User: The target is a lipocalin-like protein from Flavobacterium.

Target sequence: MKKLSILFLSVLALGLSTSSCSSDDDNEGTLEGKWELTEVGVGYDGKEAVGPVQNEGGCKTEIAEYLQDGKFTDTYSEYTNDKCNTSSETGTWTKDGSKITRKYTGDDETEVLEVLELTGSRLKTKITYTESGVTLSTISVYKKI

Starting antibody Fv, numbered sequentially along each chain: VH: DVQLKQSGPGLVQPSQSLSITCTVSGFTDYLAGYHWVRQSPGKGLEWLGVIGELDLKLYNAAFISRLTISKDNSKSQVFFKMNSLQANDTGIYYCGRKYLYSPRSYWGQGTSVTVSS VL: DIQMTQTTSSLSASLGDRVTISCRASQDISKYLNWYQQKPDGTVKLLIYYTNRLHSGVPSRFSGSGSGTDYSLTISNLEQEDIATYFCQQDRFLRWTFGGGTKLEIK

The predicted pose of the binder on its target:
């Protein structure tokens, strides 16, 4: 239910991520806290393209909050019918090495994010999809707020 | 505003190639897919293929042997080339742009193509 | 590939009527459903995207609805300029697919 078309991501429901087995930088951060989406991107054939998130109607970007008790909240806005419509969803999260697993309240499925970068100020993640024999990734970059 | 302007010949002889250029303006061009669609009298609307970021390309299987889609980001241009045209390839050919993170799309004005016998 | 079915290939209606055109997808497309208008001169315009969002400049007498696999386009207060063929299209997936079209005529 939270899986979207690879060419259609709702700013409202998803963080995006990239794949890598790279180690963290010198200033390893913690996931707990509030993160504002700043960049989105795509990965294909071992390459990636990342750029600033563009929000229709000037709506606020996604804010993901990871709480220390293993809960998370995802707040987002969608521009529909000439206005910004804000929504919030909650769920649980765990982290095992470079993998974040999220499960939304009332949803049977889990979402697995690969952590590519986590510092005190920056979180970069990816989600990989395979469709019709084509493997693509979606990439999200957040700043800590 | 986003604009897509199409160029290319309107009349093509059988067995010849069709080339259409779609020039895109009015936005920061990033993370977009460029789709090609045609309208023909016998088949309605047909999706022909897409070129995306990172050289992602997909083609309708019926056209893959004779269709090439490419782009030049420095010129904000997308190119459509189809070989071996026949009379049933007569129709109106459209380019479309869709940003990866928006449900909205933008379309060119169409290129009317007649394959004379 | 996702099959898009418009079972009604043509409709006749009177000016001022309310008309509904149906479209069915062979699997869930999560509201990624668009409607296009082809005028008699062959030009094609986007009317509605993402089930119910009107494209810029489209009259408010056009509306869309649906979810899952079942979608519809509604035209209220039909006008002469609405003589056209209407196509649905899914863009849930990289490979787009179109319905066969519904031709609307005014009697």
């Amino acid at each position: 239910m939270k899986k979207l078309s690879i060419l259609f991501l709702s700013v409202l429901a998803l963080g995006l991520s990239t794949s890598s087995c790279s180690s963290d930088d010198d200033n390893e951060g913690t996931l707990e806290g509030k993160w504002e989406l700043t960049e989105v991107g795509v990965g294909y054939d071992g390459k990636e393209a990342v750029g600033p998130v563009q929000n229709e109607g000037g709506c606020k970007t996604e804010i993901a909050e990871y709480l220390q008790d293993g809960k998370f909240t995802d707040t987002y806005s969608e521009y529909t019918n000439d206005k910004c419509n804000t929504s919030s969803e909650t769920g649980t999260w765990t982290k095992d090495g470079s993998k974040i697993t999220r499960k939304y309240t009332g949803d049977d499925e889990t979402e697995v994010l690969e952590v590519l970068e986590l510092t005190g100020s920056r979180l970069k993640t990816k989600i990989t999809y395979t469709e019709s024999g084509v493997t693509l990734s979606t990439i999200s970059v957040y700043k800590k707020i | 505003d986003v604009q897509l302007k199409q160029s290319g010949p309107g009349l093509v002889q059988p067995s010849q190639s069709l080339s259409i250029t779609c020039t895109v303006s009015g936005f920061t061009d990033y993370l977009a897919g460029y789709h090609w669609v045609r309208q023909s009298p016998g088949k309605g609307l047909e999706w022909l293929g897409v070129i995306g970021e990172l050289d992602l390309k997909l083609y309708n299987a019926a056209f893959i042997s004779r269709l090439t889609i490419s782009k030049d980001n420095s010129k904000s241009q997308v190119f459509f080339k189809m070989n071996s045209l026949q009379a049933n390839d007569t129709g109106i050919y459209y380019c479309g742009r869709k940003y990866l993170y928006s449900p909205r799309s933008y379309w060119g004005q169409g290129t009317s193509v007649t394959v004379s016998s | 590939d996702i099959q898009m079915t418009q079972t009604t290939s043509s409709l006749s209606a009177s000016l001022g009527d309310r008309v509904t055109i149906s479209c069915r997808a062979s699997q869930d497309i999560s509201k990624y459903l668009n409607w296009y208008q082809q005028k008699p001169d062959g030009t094609v315009k986007l009317l509605i995207y993402y089930t119910n969002r009107l494209h810029s400049g489209v009259p408010s007498r056009f509306s869309g609805s649906g979810s899952g696999t079942d979608y519809s386009l509604t035209i209220s207060n039909l006008e002469q300029e609405d003589i056209a063929t209407y196509f649905c299209q899914q863009d849930r997936f990289l490979r787009w697919t179109f319905g066969g079209g519904t031709k609307l005529e005014i009697k």

All structures and binding effects here are computed, not measured.

The first candidate makes heavy-chain substitutions L31D and L54W. L31 rests on target V40, G41 and A49, and L54 on V42, G43, Y44 and K47 through A49. What happens?

Expert: The pair is predicted to diminish binding sharply. The antibody shifts, D31 moves to target V11, W54 loses G43, and heavy-chain Y99 lets go of target Q54. Charge or extra bulk probably fits poorly against these glycine-containing strands.

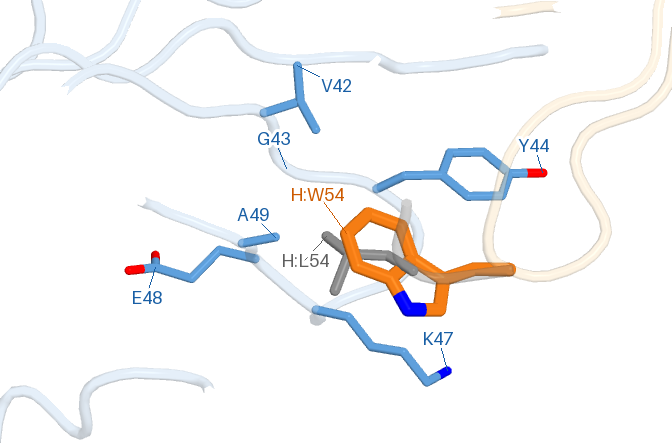
Heavy-chain L54W near target V42–Y44 and K47–A49, with the old side chain gray, the new orange and the target blue. Dashes in these pictures mark polar contacts in a single prediction; the text counts only contacts that most of the models share.

User: What about heavy-chain L31W and Y101M? L31 has the same partners, while Y101 touches target V40 and hydrogen-bonds to G41's backbone.

Expert: The predicted effect is negative. W31 lies against target V11, A13 and V42, while M101 only grazes F8 and V40. Both substitutions weaken the cover over V40 and G41, a plausible cause.

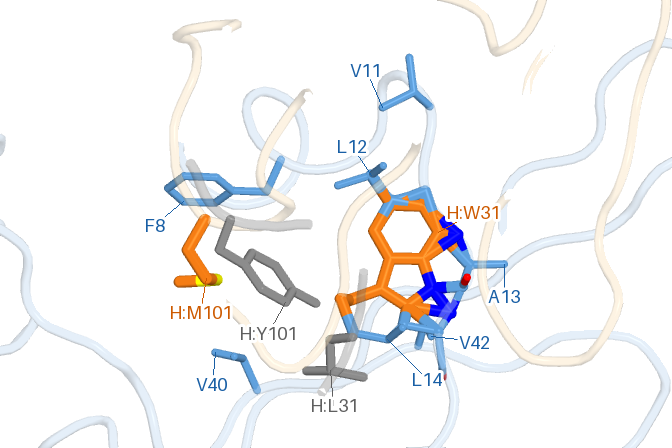
Heavy-chain L31W and Y101M with target F8, V11–L14, V40 and V42.

User: And heavy-chain L56I with light-chain L94M? L56 touches target Y44; L94 touches target L7 and L136 and makes a backbone hydrogen bond to E131.

Expert: Predicted binding is essentially unchanged, so neither is kept. I56 holds target Y44 and adds L136, while M94 loses L7 but retains L136 and the backbone bond. Similar hydrophobic side chains seem tolerated here.

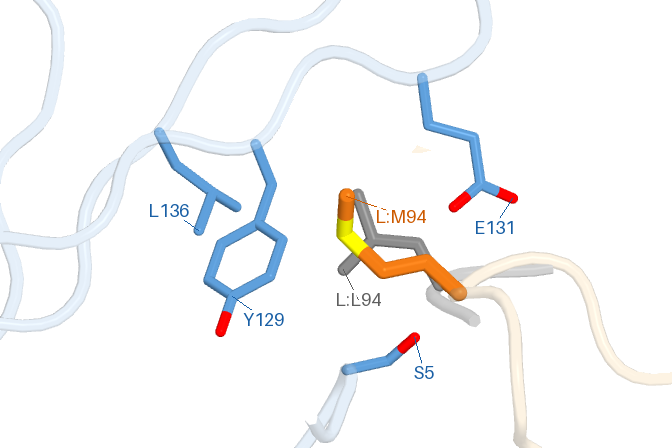
Light-chain L94M near target E131 and L136, with the old binder laid onto the new pose.

User: Next are heavy-chain Y101F and R104K. Y101 hydrogen-bonds to target G41, and R104 forms a salt bridge with target E56.

Expert: These are predicted to boost binding, and both enter the working design. F101 gives up the hydrogen bond but contacts target V40, G41 and T138. K104 preserves the salt bridge and bonds to target Y79's backbone. The ring may matter more than its hydroxyl, though either substitution could supply the gain.

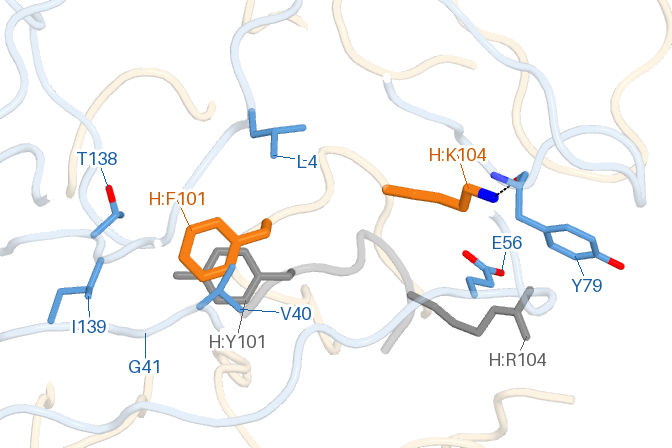
Heavy-chain Y101F and R104K with target V40, G41, E56, Y79 and T138.

User: How do heavy-chain Y30G, L100F and S102D fare with light-chain Y49H? In that order, the old residues touch target G51, touch I6 and V42, graze S5, and graze T80.

Expert: Together they are predicted to diminish binding. G30 and D102 merely brush target Q54, F100 meets V11 through A13 and V42, and H49 hydrogen-bonds to E78. Heavy-chain K104 loses its bond to target Y79, but the contacts reveal no clear culprit.

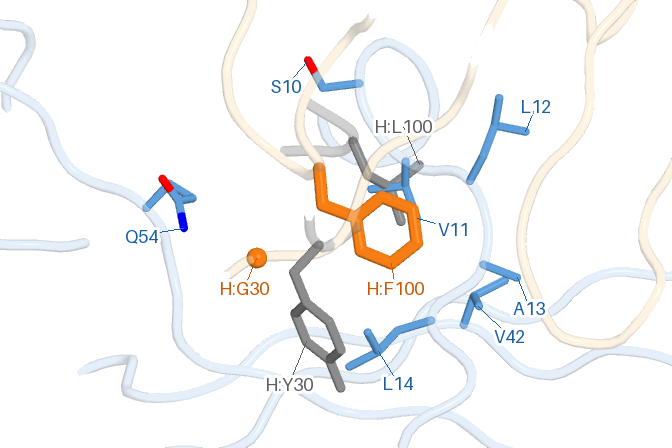
Heavy-chain L100F and Y30G with target S10–L14, V42 and Q54.

User: Consider heavy-chain V50K with light-chain Y32F, R92T and F93M. V50 has no stable contact. Y32 bonds to target K3's backbone and touches L4 and L9, R92 skims target S10, V11 and E131, and F93 rests on E131.

Expert: The effect on predicted binding is negative. Of the new residues, only M93 engages the target, at Y129 and E131. The antibody shifts and heavy-chain L31 and Y99 lose packing on target V40 and Q54, respectively, which may explain the decline.

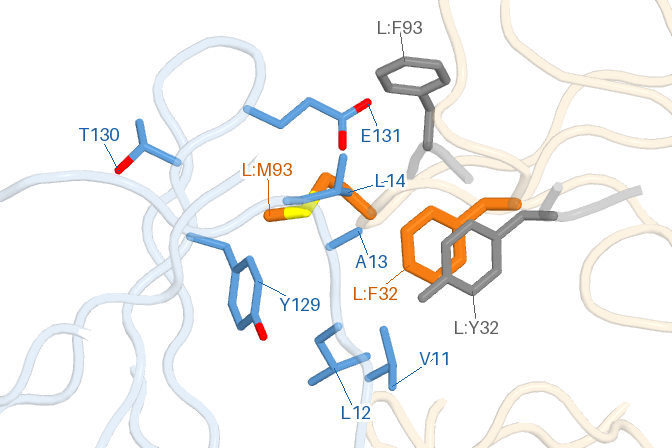
Light-chain Y32F and F93M with target V11–L14 and Y129–E131.

User: What of heavy-chain Y30D and light-chain Y32W? Y30 lies against target G51, and Y32 against target K3, L4 and L9.

Expert: The predicted effect is neutral, and the working design stands. D30 has no lasting partner and W32 moves to target S5, suggesting that neither tyrosine's contacts are essential.

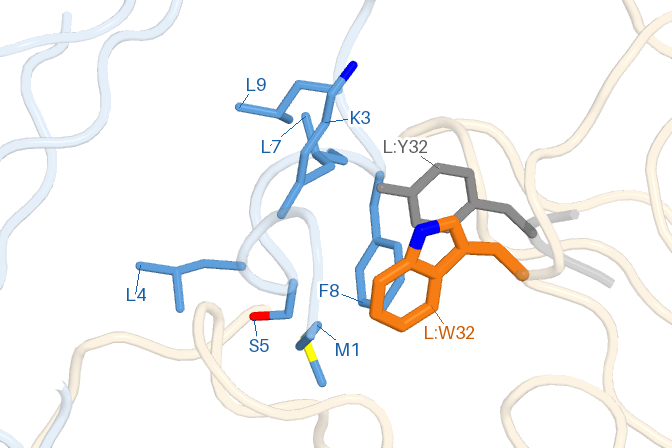
Light-chain Y32W with target K3–S5 and L7–L9.

User: Suppose the light chain takes Y32D and R92S, replacing the tyrosine by target K3, L4 and L9 and the arginine skimming S10, V11 and E131.

Expert: That is predicted to diminish binding. D32 finds no steady partner. S92 hydrogen-bonds to target E131, but light-chain L94 loses its backbone bond there and heavy-chain Y99 stops packing on target Q54, possibly a poor trade.

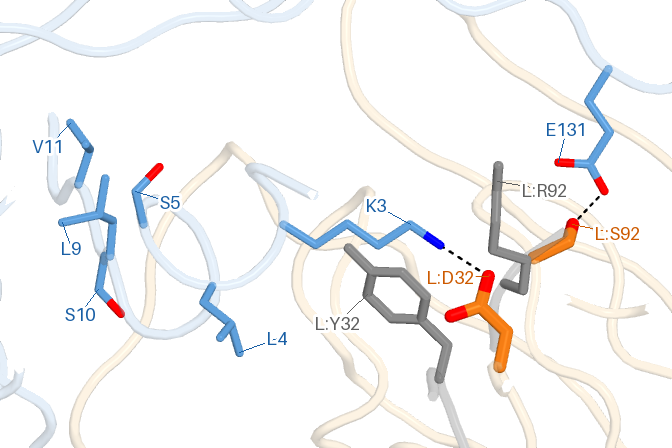
Light-chain Y32D and R92S with target K3–S5, L9–V11 and E131.

User: How about heavy-chain S102G and light-chain H55F? S102 just brushes target S5, and H55 has no stable target contact.

Expert: The predicted effect is positive, so both join the working design. G102 only grazes target F8, and F55 stays off the target. Contacts don't explain the gain; glycine might let the CDR-H3 loop settle more easily.

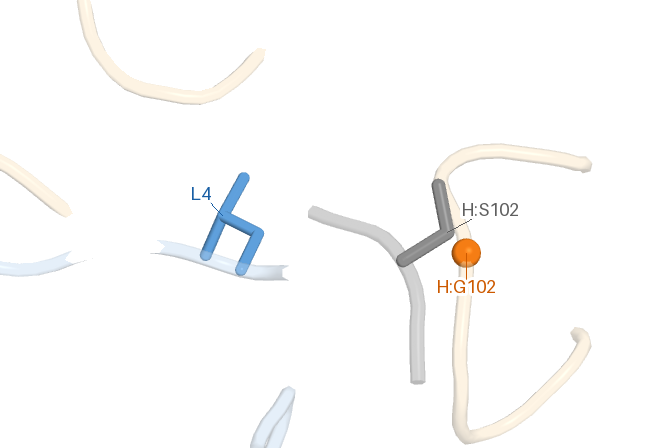
Heavy-chain S102G with target L4.

User: Now take heavy-chain L100T with light-chain Y32N, N52D and F93S. L100 currently grazes target F8 and V42, Y32 grazes L7, N52 has no steady partner, and F93 rests on target E131.

Expert: This set is predicted to boost binding and is carried forward. T100 meets target L9, N32 brushes L7 and F8, D52 stays clear, and S93 hydrogen-bonds to E131. A hydroxyl plausibly suits that carboxylate better than a phenyl ring, although no substitution is isolated.

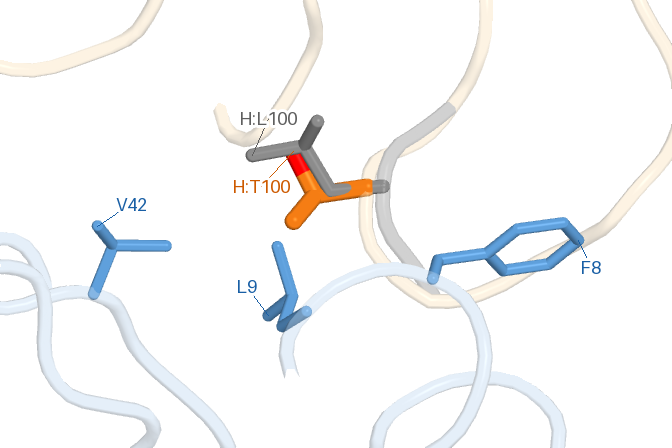
Heavy-chain L100T with target F8, L9 and V42.

User: What follows from heavy-chain L54F and L56F with light-chain N32Y and R95Q? L54 covers target G43, Y44 and K47 through A49; L56 touches Y44, V134 and L136; N32 brushes L7 and F8; and R95 touches S132.

Expert: The predicted effect is strongly negative. F54 loses target G43, F56 keeps the same partners, Y32 reaches K3 and L4, and Q95 scarcely meets S132. Heavy-chain K104's salt bridge to target E56 also breaks. The larger rings may push the antibody out of position.

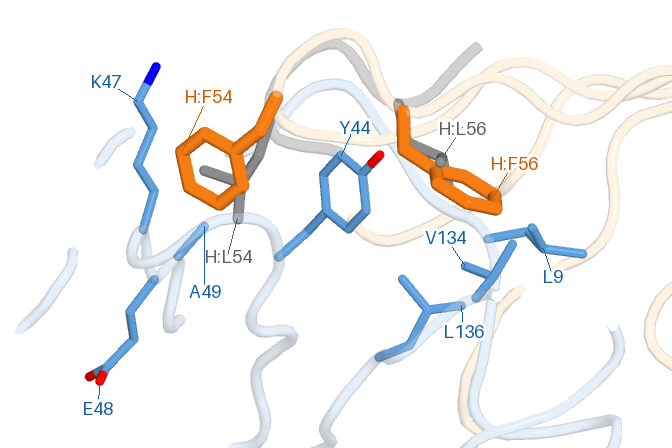
Heavy-chain L54F and L56F with target Y44, K47–A49, V134 and L136.

User: And heavy-chain L54F, at that same strand site, with light-chain Y50V? Y50 has no steady target contact.

Expert: This candidate is predicted to diminish binding. V50 gains target F8, but F54 loses G43 and A49. Every aromatic tried at heavy-chain 54 gives up target G43, suggesting leucine fits better, though each comes with other substitutions.

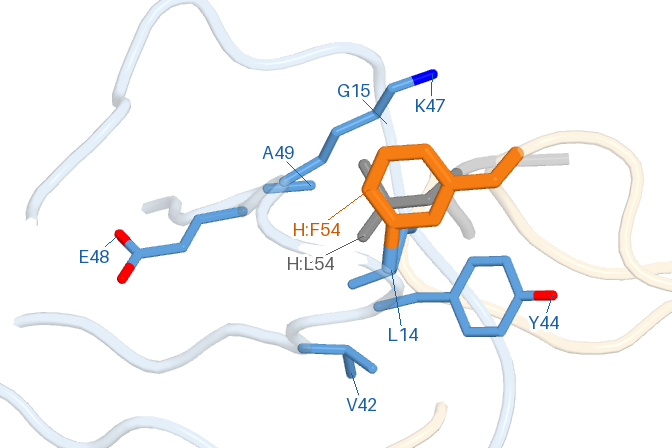
Heavy-chain L54F with target V42, Y44 and K47–A49.

User: What about heavy-chain E53V, L58Y, K98G and G102P? E53 touches target V42, L58 skims S132 and V134, and K98 and G102 brush F8.

Expert: They are predicted to diminish binding greatly. The antibody docks differently: Y58 meets target V40, G51 and Q54 and bonds to P52's backbone, V53 grazes T138, and G98 and P102 have no stable partners. Glycine and proline may reshape CDR-H3.

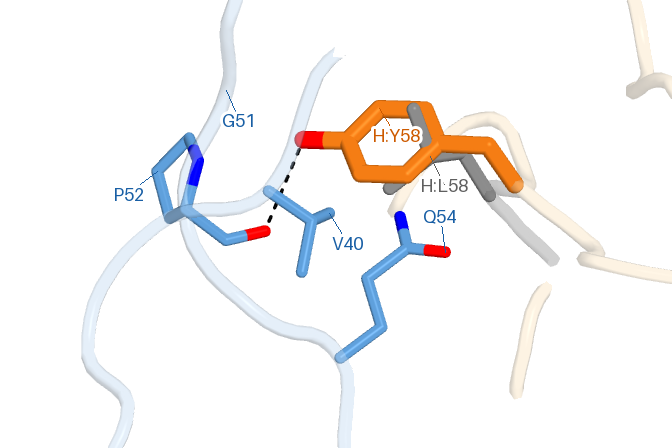
Heavy-chain L58Y near target V40, G51, P52 and Q54, with the old binder laid onto the new pose.

User: And heavy-chain K98G with light-chain N32Y? Both old residues brush target F8, and N32 also L7.

Expert: The predicted effect is heavily negative. No reliable binding arrangement emerges, so contacts offer no explanation. K98 might support its loop, but N32Y could also be responsible.

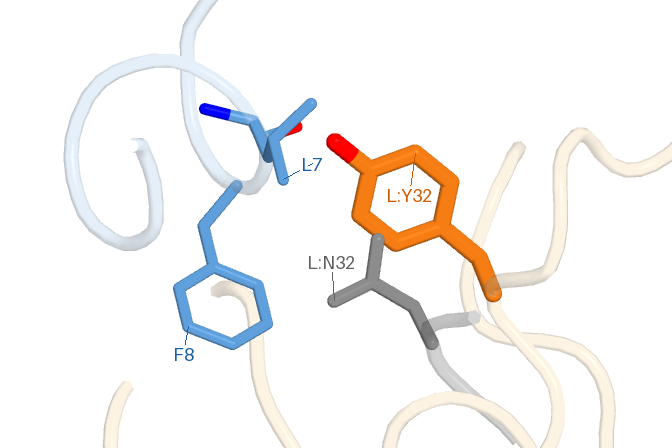
Light-chain N32Y near target L7 and F8, with the variant laid onto the earlier design's pose.

User: Which design is best overall, and what does this target want?

Expert: The working design carries heavy-chain L100T, Y101F, S102G and R104K, plus light-chain Y32N, N52D, H55F and F93S. It is predicted to bind far better than the start, with a confidently modelled interface.

Its sequence: VH: DVQLKQSGPGLVQPSQSLSITCTVSGFTDYLAGYHWVRQSPGKGLEWLGVIGELDLKLYNAAFISRLTISKDNSKSQVFFKMNSLQANDTGIYYCGRKYTFGPKSYWGQGTSVTVSS VL: DIQMTQTTSSLSASLGDRVTISCRASQDISKNLNWYQQKPDGTVKLLIYYTDRLFSGVPSRFSGSGSGTDYSLTISNLEQEDIATYFCQQDRSLRWTFGGGTKLEIK

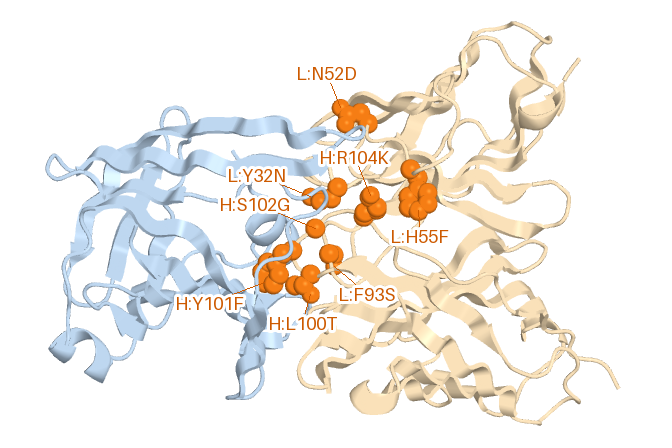
The final complex, with the target pale blue, the binder pale orange and side chains differing from the start as orange spheres.

The predictions favor hydrophobic cover over the target's V40–Y44 and K47–A49 strands: leucines at heavy-chain 31 and 54, leucine or isoleucine at 56, and phenylalanine at 101. Heavy-chain T100 and P103 meet target L9 and F8.

Around that core, they favor polar partners: heavy-chain Y99 for target Q54, light-chain S93 and the L94 backbone for target E131, and positive charges at heavy-chain 104 and light-chain 53 for target E56 and E78.

They disfavor candidates with aromatics at heavy-chain 54, aspartate or tryptophan at 31, glycine at 98, or tyrosine restored at light-chain 32, although each of these appears only in combination with other substitutions.